# Fitting a two-helix minibinder to a recombinase surface

How can a small protein cover an oily patch while also satisfying the polar groups around it? That is the problem posed by a largely helical site on the resolvase/invertase-type recombinase catalytic domain-containing protein of Vagococcus salmoninarum, where aliphatic and aromatic side chains lie beside charged ones.

Target sequence: MFFNLREVAKQMKTYGYVRKSYLASADEQMKKLDKYTCTKIFVENEKAAGELELRQLLNEISSDDCLVILSMKIFGKSASELIALMVELKEKSIRLISIQDELDSTKPLSFYQITEIVANSLEEK

Starting binder: SKKLKLLIPKIFLSEYQIQLKRAQKAYKEALESGEASKKTLERLQRKIESNKEAIEEAKEVIKDAEQ

Every structure here is computed, and every effect on binding is judged from those models rather than measured. The binder has 67 residues, so any residue numbered higher belongs to the target. Each candidate makes its swaps in the best design so far, and they carry forward only where stated.

## The nonpolar patch and its borders

Q: Binder Ile8, on helix 1, rests against target Ile83, Thr115, Val118 and Ala119, while Glu60, on helix 2, grazes Tyr112. What is the expected outcome of I8K+E60F?

A: Binding is likely much impaired. The binder cannot be placed reliably, so its new contacts are unknown. Burying a charged lysine among mostly nonpolar groups is a plausible cost, though Phe60 may contribute.

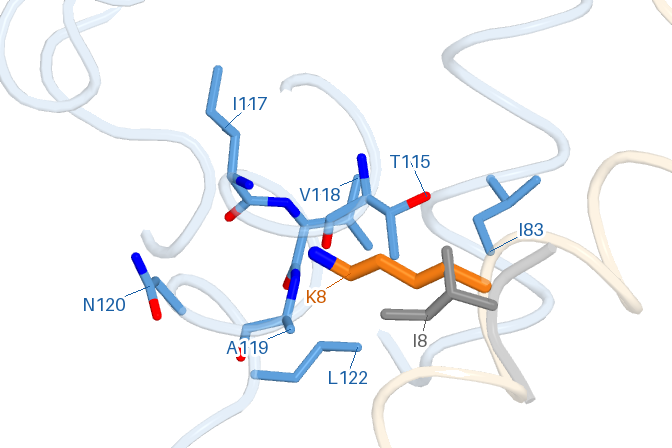
I8K laid onto the earlier pose near target Ile83, Thr115, Val118 and Ala119, with the old side chain gray, the new one orange and target residues blue. Here and below, any dashes link polar atoms that lie close in one sampled model; the discussion ignores those that don't recur across predictions.

Q: On helix 1, Ile11 touches target Ala79, Ser80 and Ile83, and Phe12 nestles among Ile83, Met86, Val87, Phe111, Ile114 and Val118. Is I11Y+F12W predicted to bind worse?

A: Yes, far worse. Tyr11 keeps the same neighbors, but Trp12 loses Met86 and Val118. The larger indole may seat poorly in this pocket.

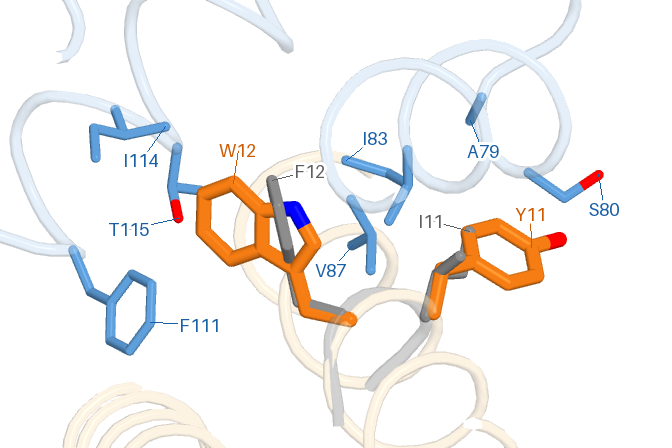
I11Y+F12W beside target Ala79, Ser80, Ile83, Val87 and Phe111.

Q: Binder Phe12 fills that pocket, and Glu57, on helix 2, lies against target Phe111 and hydrogen-bonds to its backbone. Is F12L+E57F better, worse or equivalent?

A: A far worse predicted binder, with no dependable pose. Leucine may underfill the pocket, and a phenylalanine side chain cannot make the hydrogen bond. Either could be responsible.

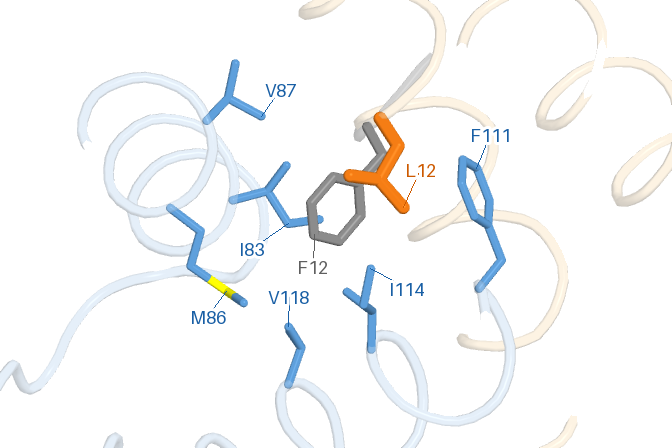
F12L among target Ile83, Met86, Val87, Phe111, Ile114 and Val118.

Q: On helix 1, Lys5 brushes target Thr115 and Ala119, which Ile8 contacts along with Ile83 and Val118. How should K5D+I8F fare?

A: Binding is likely much impaired, and the binder's placement is uncertain. A rigid ring may fit badly where branched isoleucine sits, although the charge reversal at position 5 could also matter.

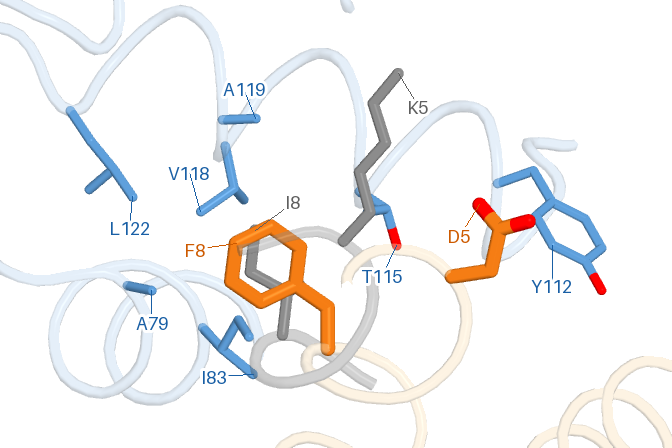
K5D+I8F near target Ile83, Thr115, Val118 and Ala119.

## The rim, from target Tyr112 to Glu91

Q: Neither binder Leu7, on helix 1, nor Ala65, near the end of helix 2, touches the target consistently. Is L7M+A65Y expected to bind worse?

A: No, it is predicted to bind better, and both swaps carry forward. Tyr65 and Asp64 now lie against target Tyr112, while Met7 just reaches Ala79. Packing of Pro9 against Thr115 and Glu57 against Phe111 lapses. Covering Tyr112 may help, but neither swap is tested alone.

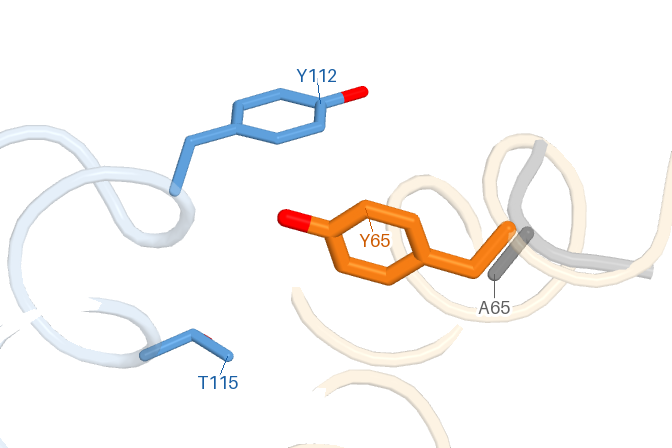
A65Y beside target Tyr112 and Thr115.

Q: On helix 1, Pro9 now touches target Phe111, and Glu15 lies across Ala84 and Val87. Is P9I+E15A better, worse or equivalent?

A: A worse predicted binder. Ile9 keeps Phe111, but Ala15 loses Ala84, and contacts shift elsewhere, with Val61 leaving Phe111. Glutamate's methylene groups may supply useful packing, or replacing proline may reshape the helix.

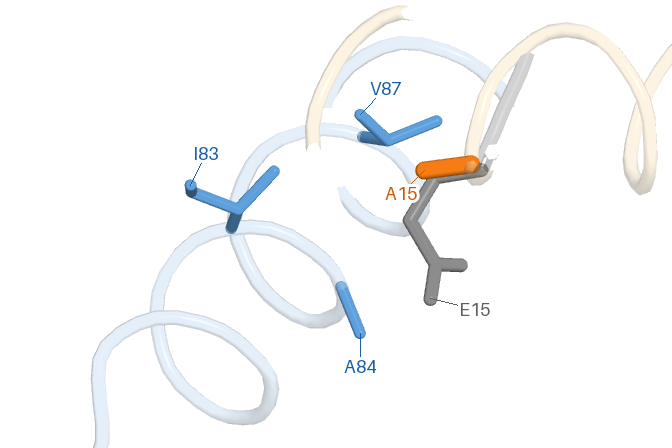
E15A near target Ile83, Ala84 and Val87.

Q: On helix 2, Asn51 hydrogen-bonds to target Glu91, and Ala54 skims Lys90. What is expected of N51Q+A54M?

A: Binding is likely comparable. Gln51 keeps the bond and adds packing, while Met54 reaches Lys90 and Phe111. The cost of ordering longer, flexible side chains may cancel the extra contact.

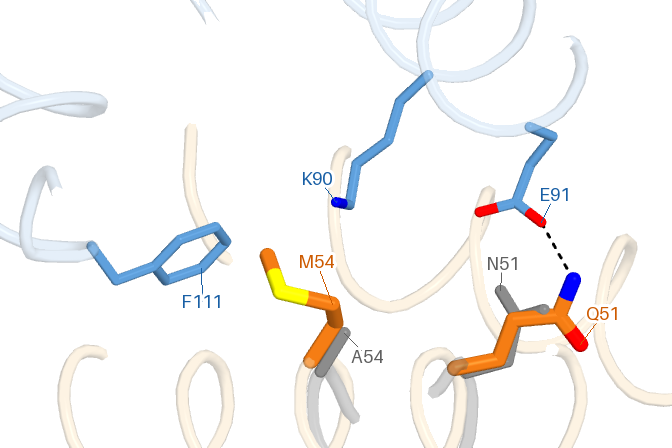
N51Q+A54M beside target Lys90, Glu91 and Phe111.

Q: Binder Asp64 and Tyr65 both lean on target Tyr112, with Asp64 also hydrogen-bonding to it. Is D64E+Y65W predicted to bind worse?

A: Yes, it is worse in the model. Glu64 keeps the bond but loses the packing, while Trp65 touches Tyr112 and Thr115. The bulkier pair may fit less snugly around the target ring.

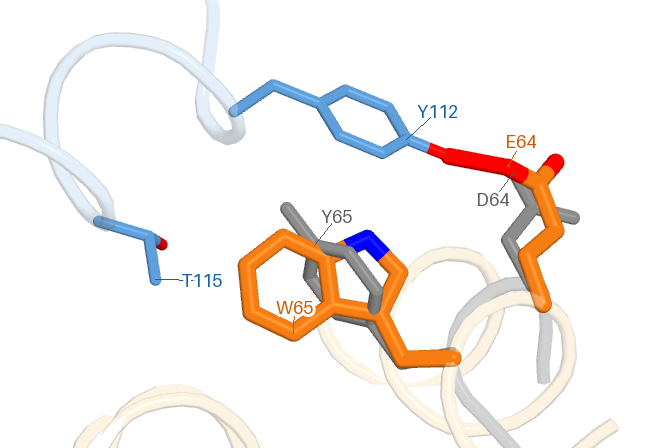
D64E+Y65W beside target Tyr112 and Thr115.

## Around target Phe111 and Val87

Q: Binder Phe12 occupies its nonpolar pocket, and Val61, on helix 2, contacts target Phe111 and Tyr112. Is F12W+V61L better, worse or equivalent?

A: A far worse predicted binder. Leu61 keeps both partners, but Trp12 loses Phe111 and Val118, and Ala58 also leaves Phe111. Tryptophan has now fared badly with different companion swaps, suggesting a poor fit at position 12.

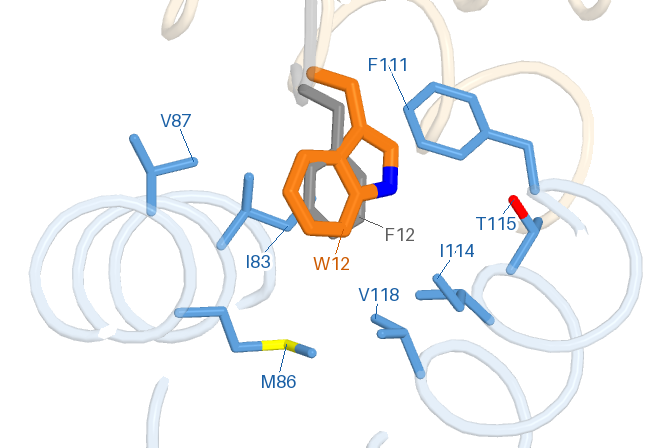
F12W among target Ile83, Met86, Val87, Phe111 and Val118.

Q: Binder Phe12 spans the pocket from target Ile83 to Phe111, and Glu15 covers Ala84 and Val87. How should F12S+E15T fare?

A: Binding is likely much impaired. Ser12 retains only Phe111, and Thr15 trades Ala84 for Ile83. Small, polar serine probably leaves much of the oily pocket empty.

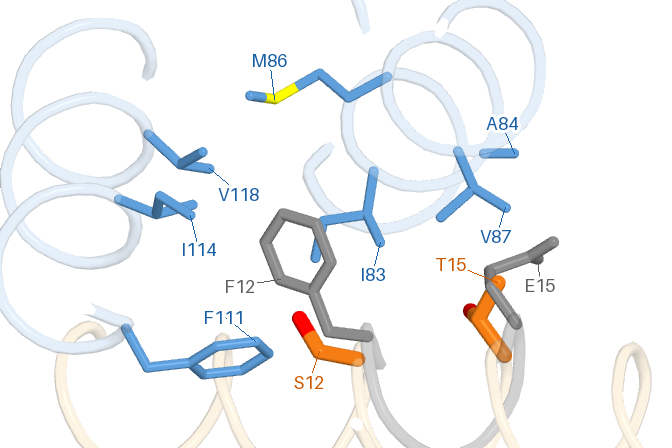
F12S+E15T near target Ile83, Ala84, Val87 and Phe111.

Q: On helix 2, Ala58 sits against target Phe111, which Glu57 now only grazes. Is E57Q+A58K expected to bind worse?

A: Yes, it is predicted to be far worse, and no trustworthy pose emerges. A long, charged lysine may be hard to accommodate against the ring, though its effect is not separated from that of Gln57.

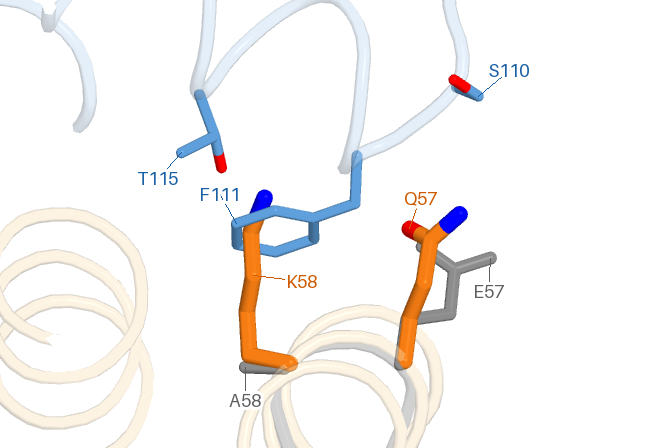
E57Q+A58K laid onto the earlier pose near target Ser110, Phe111 and Thr115.

Q: Binder Tyr16, on helix 1, touches target Val87, and Ala58 touches Phe111. Is Y16H+A58L better, worse or equivalent?

A: A better predicted binder, and both swaps carry forward. His16 and Leu58 keep those partners, Ala54 and Glu57 settle against Phe111, and Glu57 gains a hydrogen bond to its backbone. Leucine may fill this space better, or the smaller histidine may let the helices draw closer to the target.

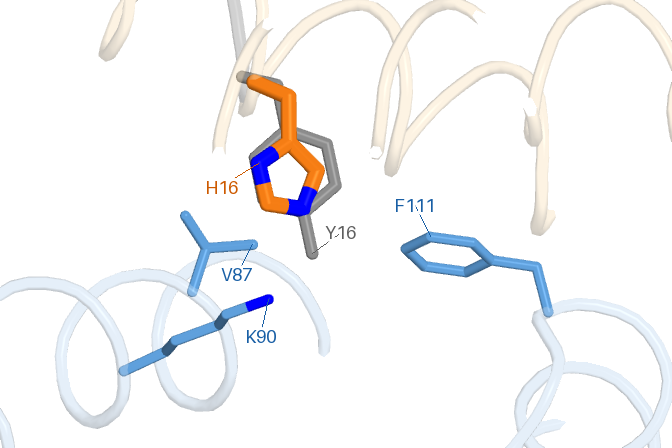
Y16H near target Val87, Lys90 and Phe111.

## The helix ends and the patch between them

Q: On helix 2, Ser50 brushes target Lys90, and Tyr65 now covers Tyr112 and Thr115. What is expected of S50E+Y65F?

A: Binding is likely comparable. Glu50 makes no lasting contact, and Phe65 only skims Tyr112 and Thr115. Close packing by tyrosine at position 65 therefore seems dispensable in this design.

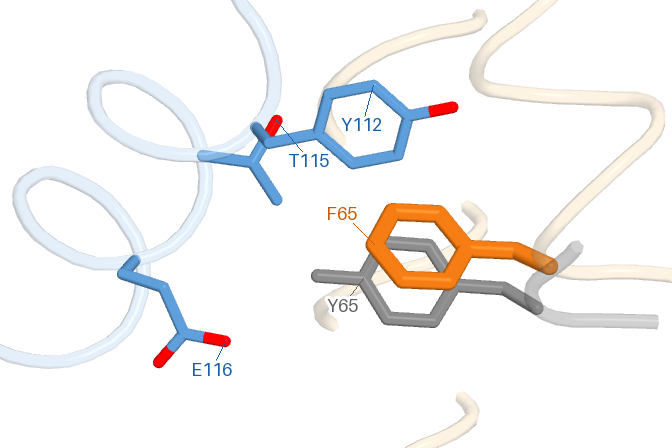
Y65F beside target Tyr112, Thr115 and Glu116.

Q: Binder Ile11 meets target Ala79, Ser80 and Ile83, and Leu58 meets Phe111. Is I11V+L58F predicted to bind worse?

A: Yes, the model finds it worse. Val11 loses Ala79. Phe58 stays on Phe111, but that residue loses its contact with Phe12 and its hydrogen bond to Glu57. Valine may be too short, or the new ring may crowd its neighbors.

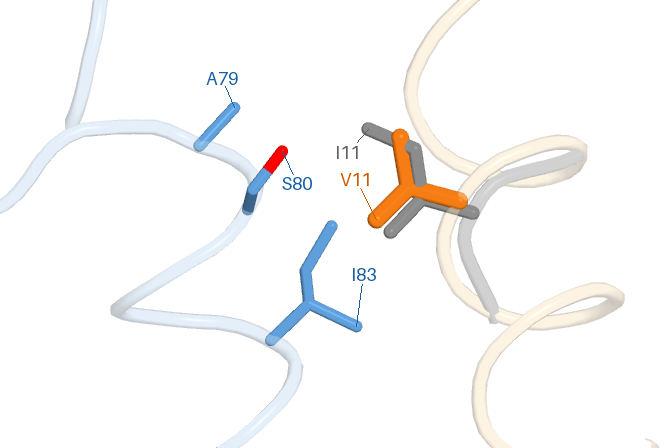
I11V beside target Ala79, Ser80 and Ile83.

Q: Binder Leu4, early in helix 1, touches target Leu122 and Glu123, while Tyr65 touches Tyr112 and Thr115. Is L4M+Y65D better, worse or equivalent?

A: Predicted to be about equivalent. Met4 keeps only Leu122, and Asp65 hardly reaches Tyr112. Both positions appear tolerant, which cautions against crediting the earlier gain to Tyr65 alone.

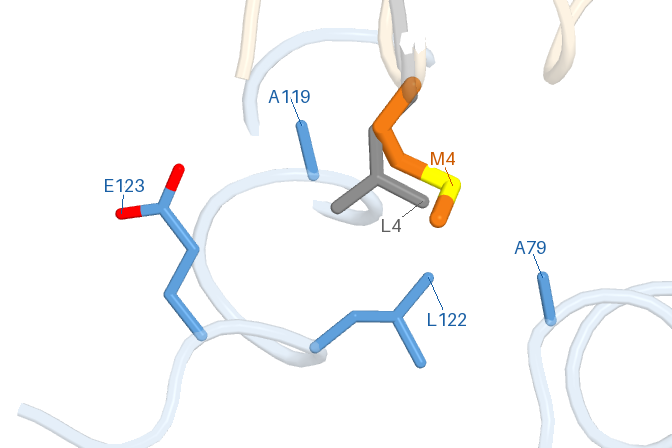
L4M near target Ala119, Leu122 and Glu123.

Q: Binder Phe12 sits in its pocket, and Lys47, on helix 2, hydrogen-bonds to the backbone of target Glu91. How should F12W+K47P fare?

A: Binding is likely much impaired. Trp12 again loses Phe111 and Val118, Pro47 makes no stable contact, His16 leaves Val87, and the hydrogen bonds from Asn51 and Glu57 disappear. Proline may distort helix 2, compounding a poor indole fit.

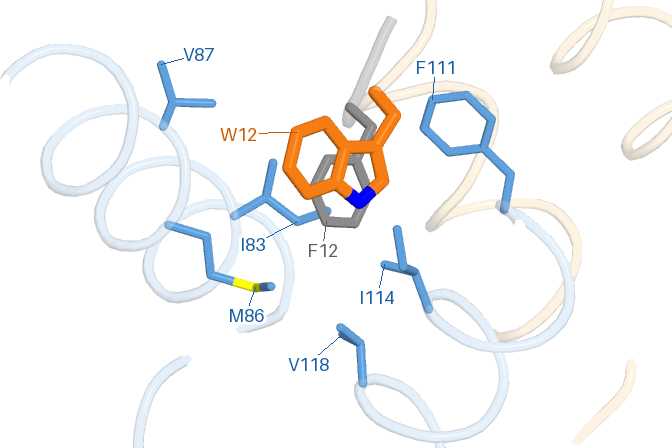
F12W among target Ile83, Met86, Val87, Phe111, Ile114 and Val118.

Q: Binder Lys5 now lies along target Thr115, Glu116 and Ala119, forming a salt bridge with Glu116, and Phe12 fills the pocket. Is K5L+F12H expected to bind worse?

A: Yes, it is predicted to be far worse, with no reliable placement. Leucine cannot form the salt bridge, and histidine's smaller, polar ring probably suits the oily pocket poorly.

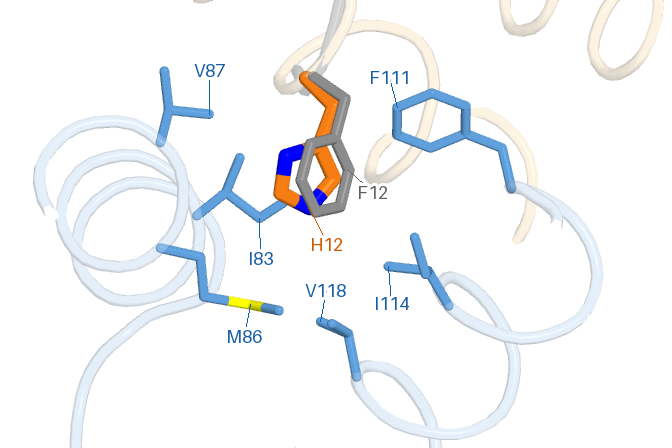
F12H laid onto the earlier pose among target Ile83, Met86, Phe111 and Val118.

Q: Binder Pro9 now lightly touches target Thr115, and Lys47 bonds to the Glu91 backbone. Is P9L+K47E better, worse or equivalent?

A: A worse predicted binder. Leu9 rests against Thr115, but Glu47 brings a negative charge close to Glu91. Gln19 leaves Glu91, and Glu57 loses its hydrogen bond. Repulsion is a plausible cause, though losing Pro9 may also matter.

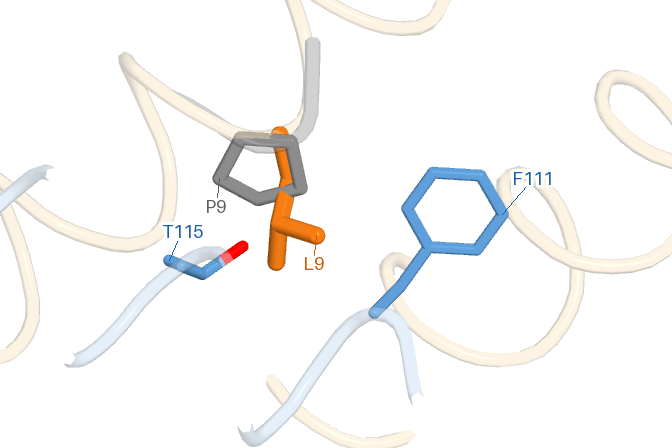
P9L beside target Phe111 and Thr115.

## The whole interface

The best design overall carries L7M+Y16H+A58L+A65Y. It is predicted to bind far better than the start, with a confidently modelled interface.

Final binder: SKKLKLMIPKIFLSEHQIQLKRAQKAYKEALESGEASKKTLERLQRKIESNKEAIEELKEVIKDYEQ

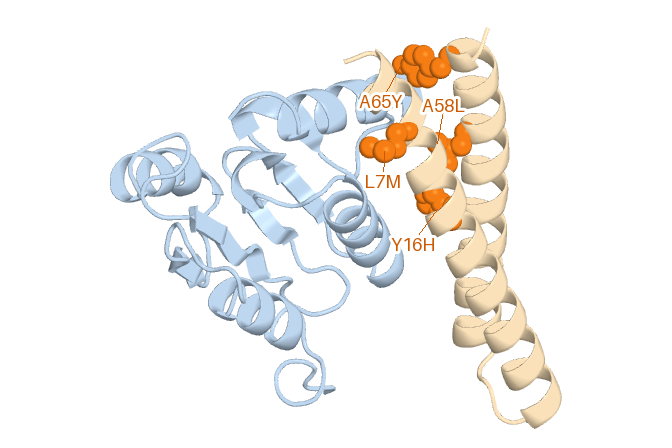
The final complex, with the target pale blue, the binder pale orange and side chains that differ from the start as orange spheres.

The predictions favor a closely fitted nonpolar core. On binder helix 1, that means phenylalanine at 12, in the pocket between target Ile83 and Phe111, supported by isoleucines at 8 and 11. On helix 2, they favor a medium-sized aliphatic leucine at 58 against Phe111, in combination with histidine at 16 on helix 1. Because all swaps come in pairs, these preferences are inferences, best supported at position 12.

Around the core, the favored design keeps polar partners: binder Lys47 and Asn51 for target Glu91, Glu57 for the Phe111 backbone, Asp64 for Tyr112, and Lys5 for Glu116. Positions 4, 50, 51, 54 and 65 appear to allow some variation.

The predictions argue against larger, smaller or more polar replacements for Phe12, and against lysine or phenylalanine at 8 or 58. Candidates that replace Pro9, or put proline or glutamate at 47, also fare worse. In these models, matching the site's shape and polarity seems to matter more than simply adding contact.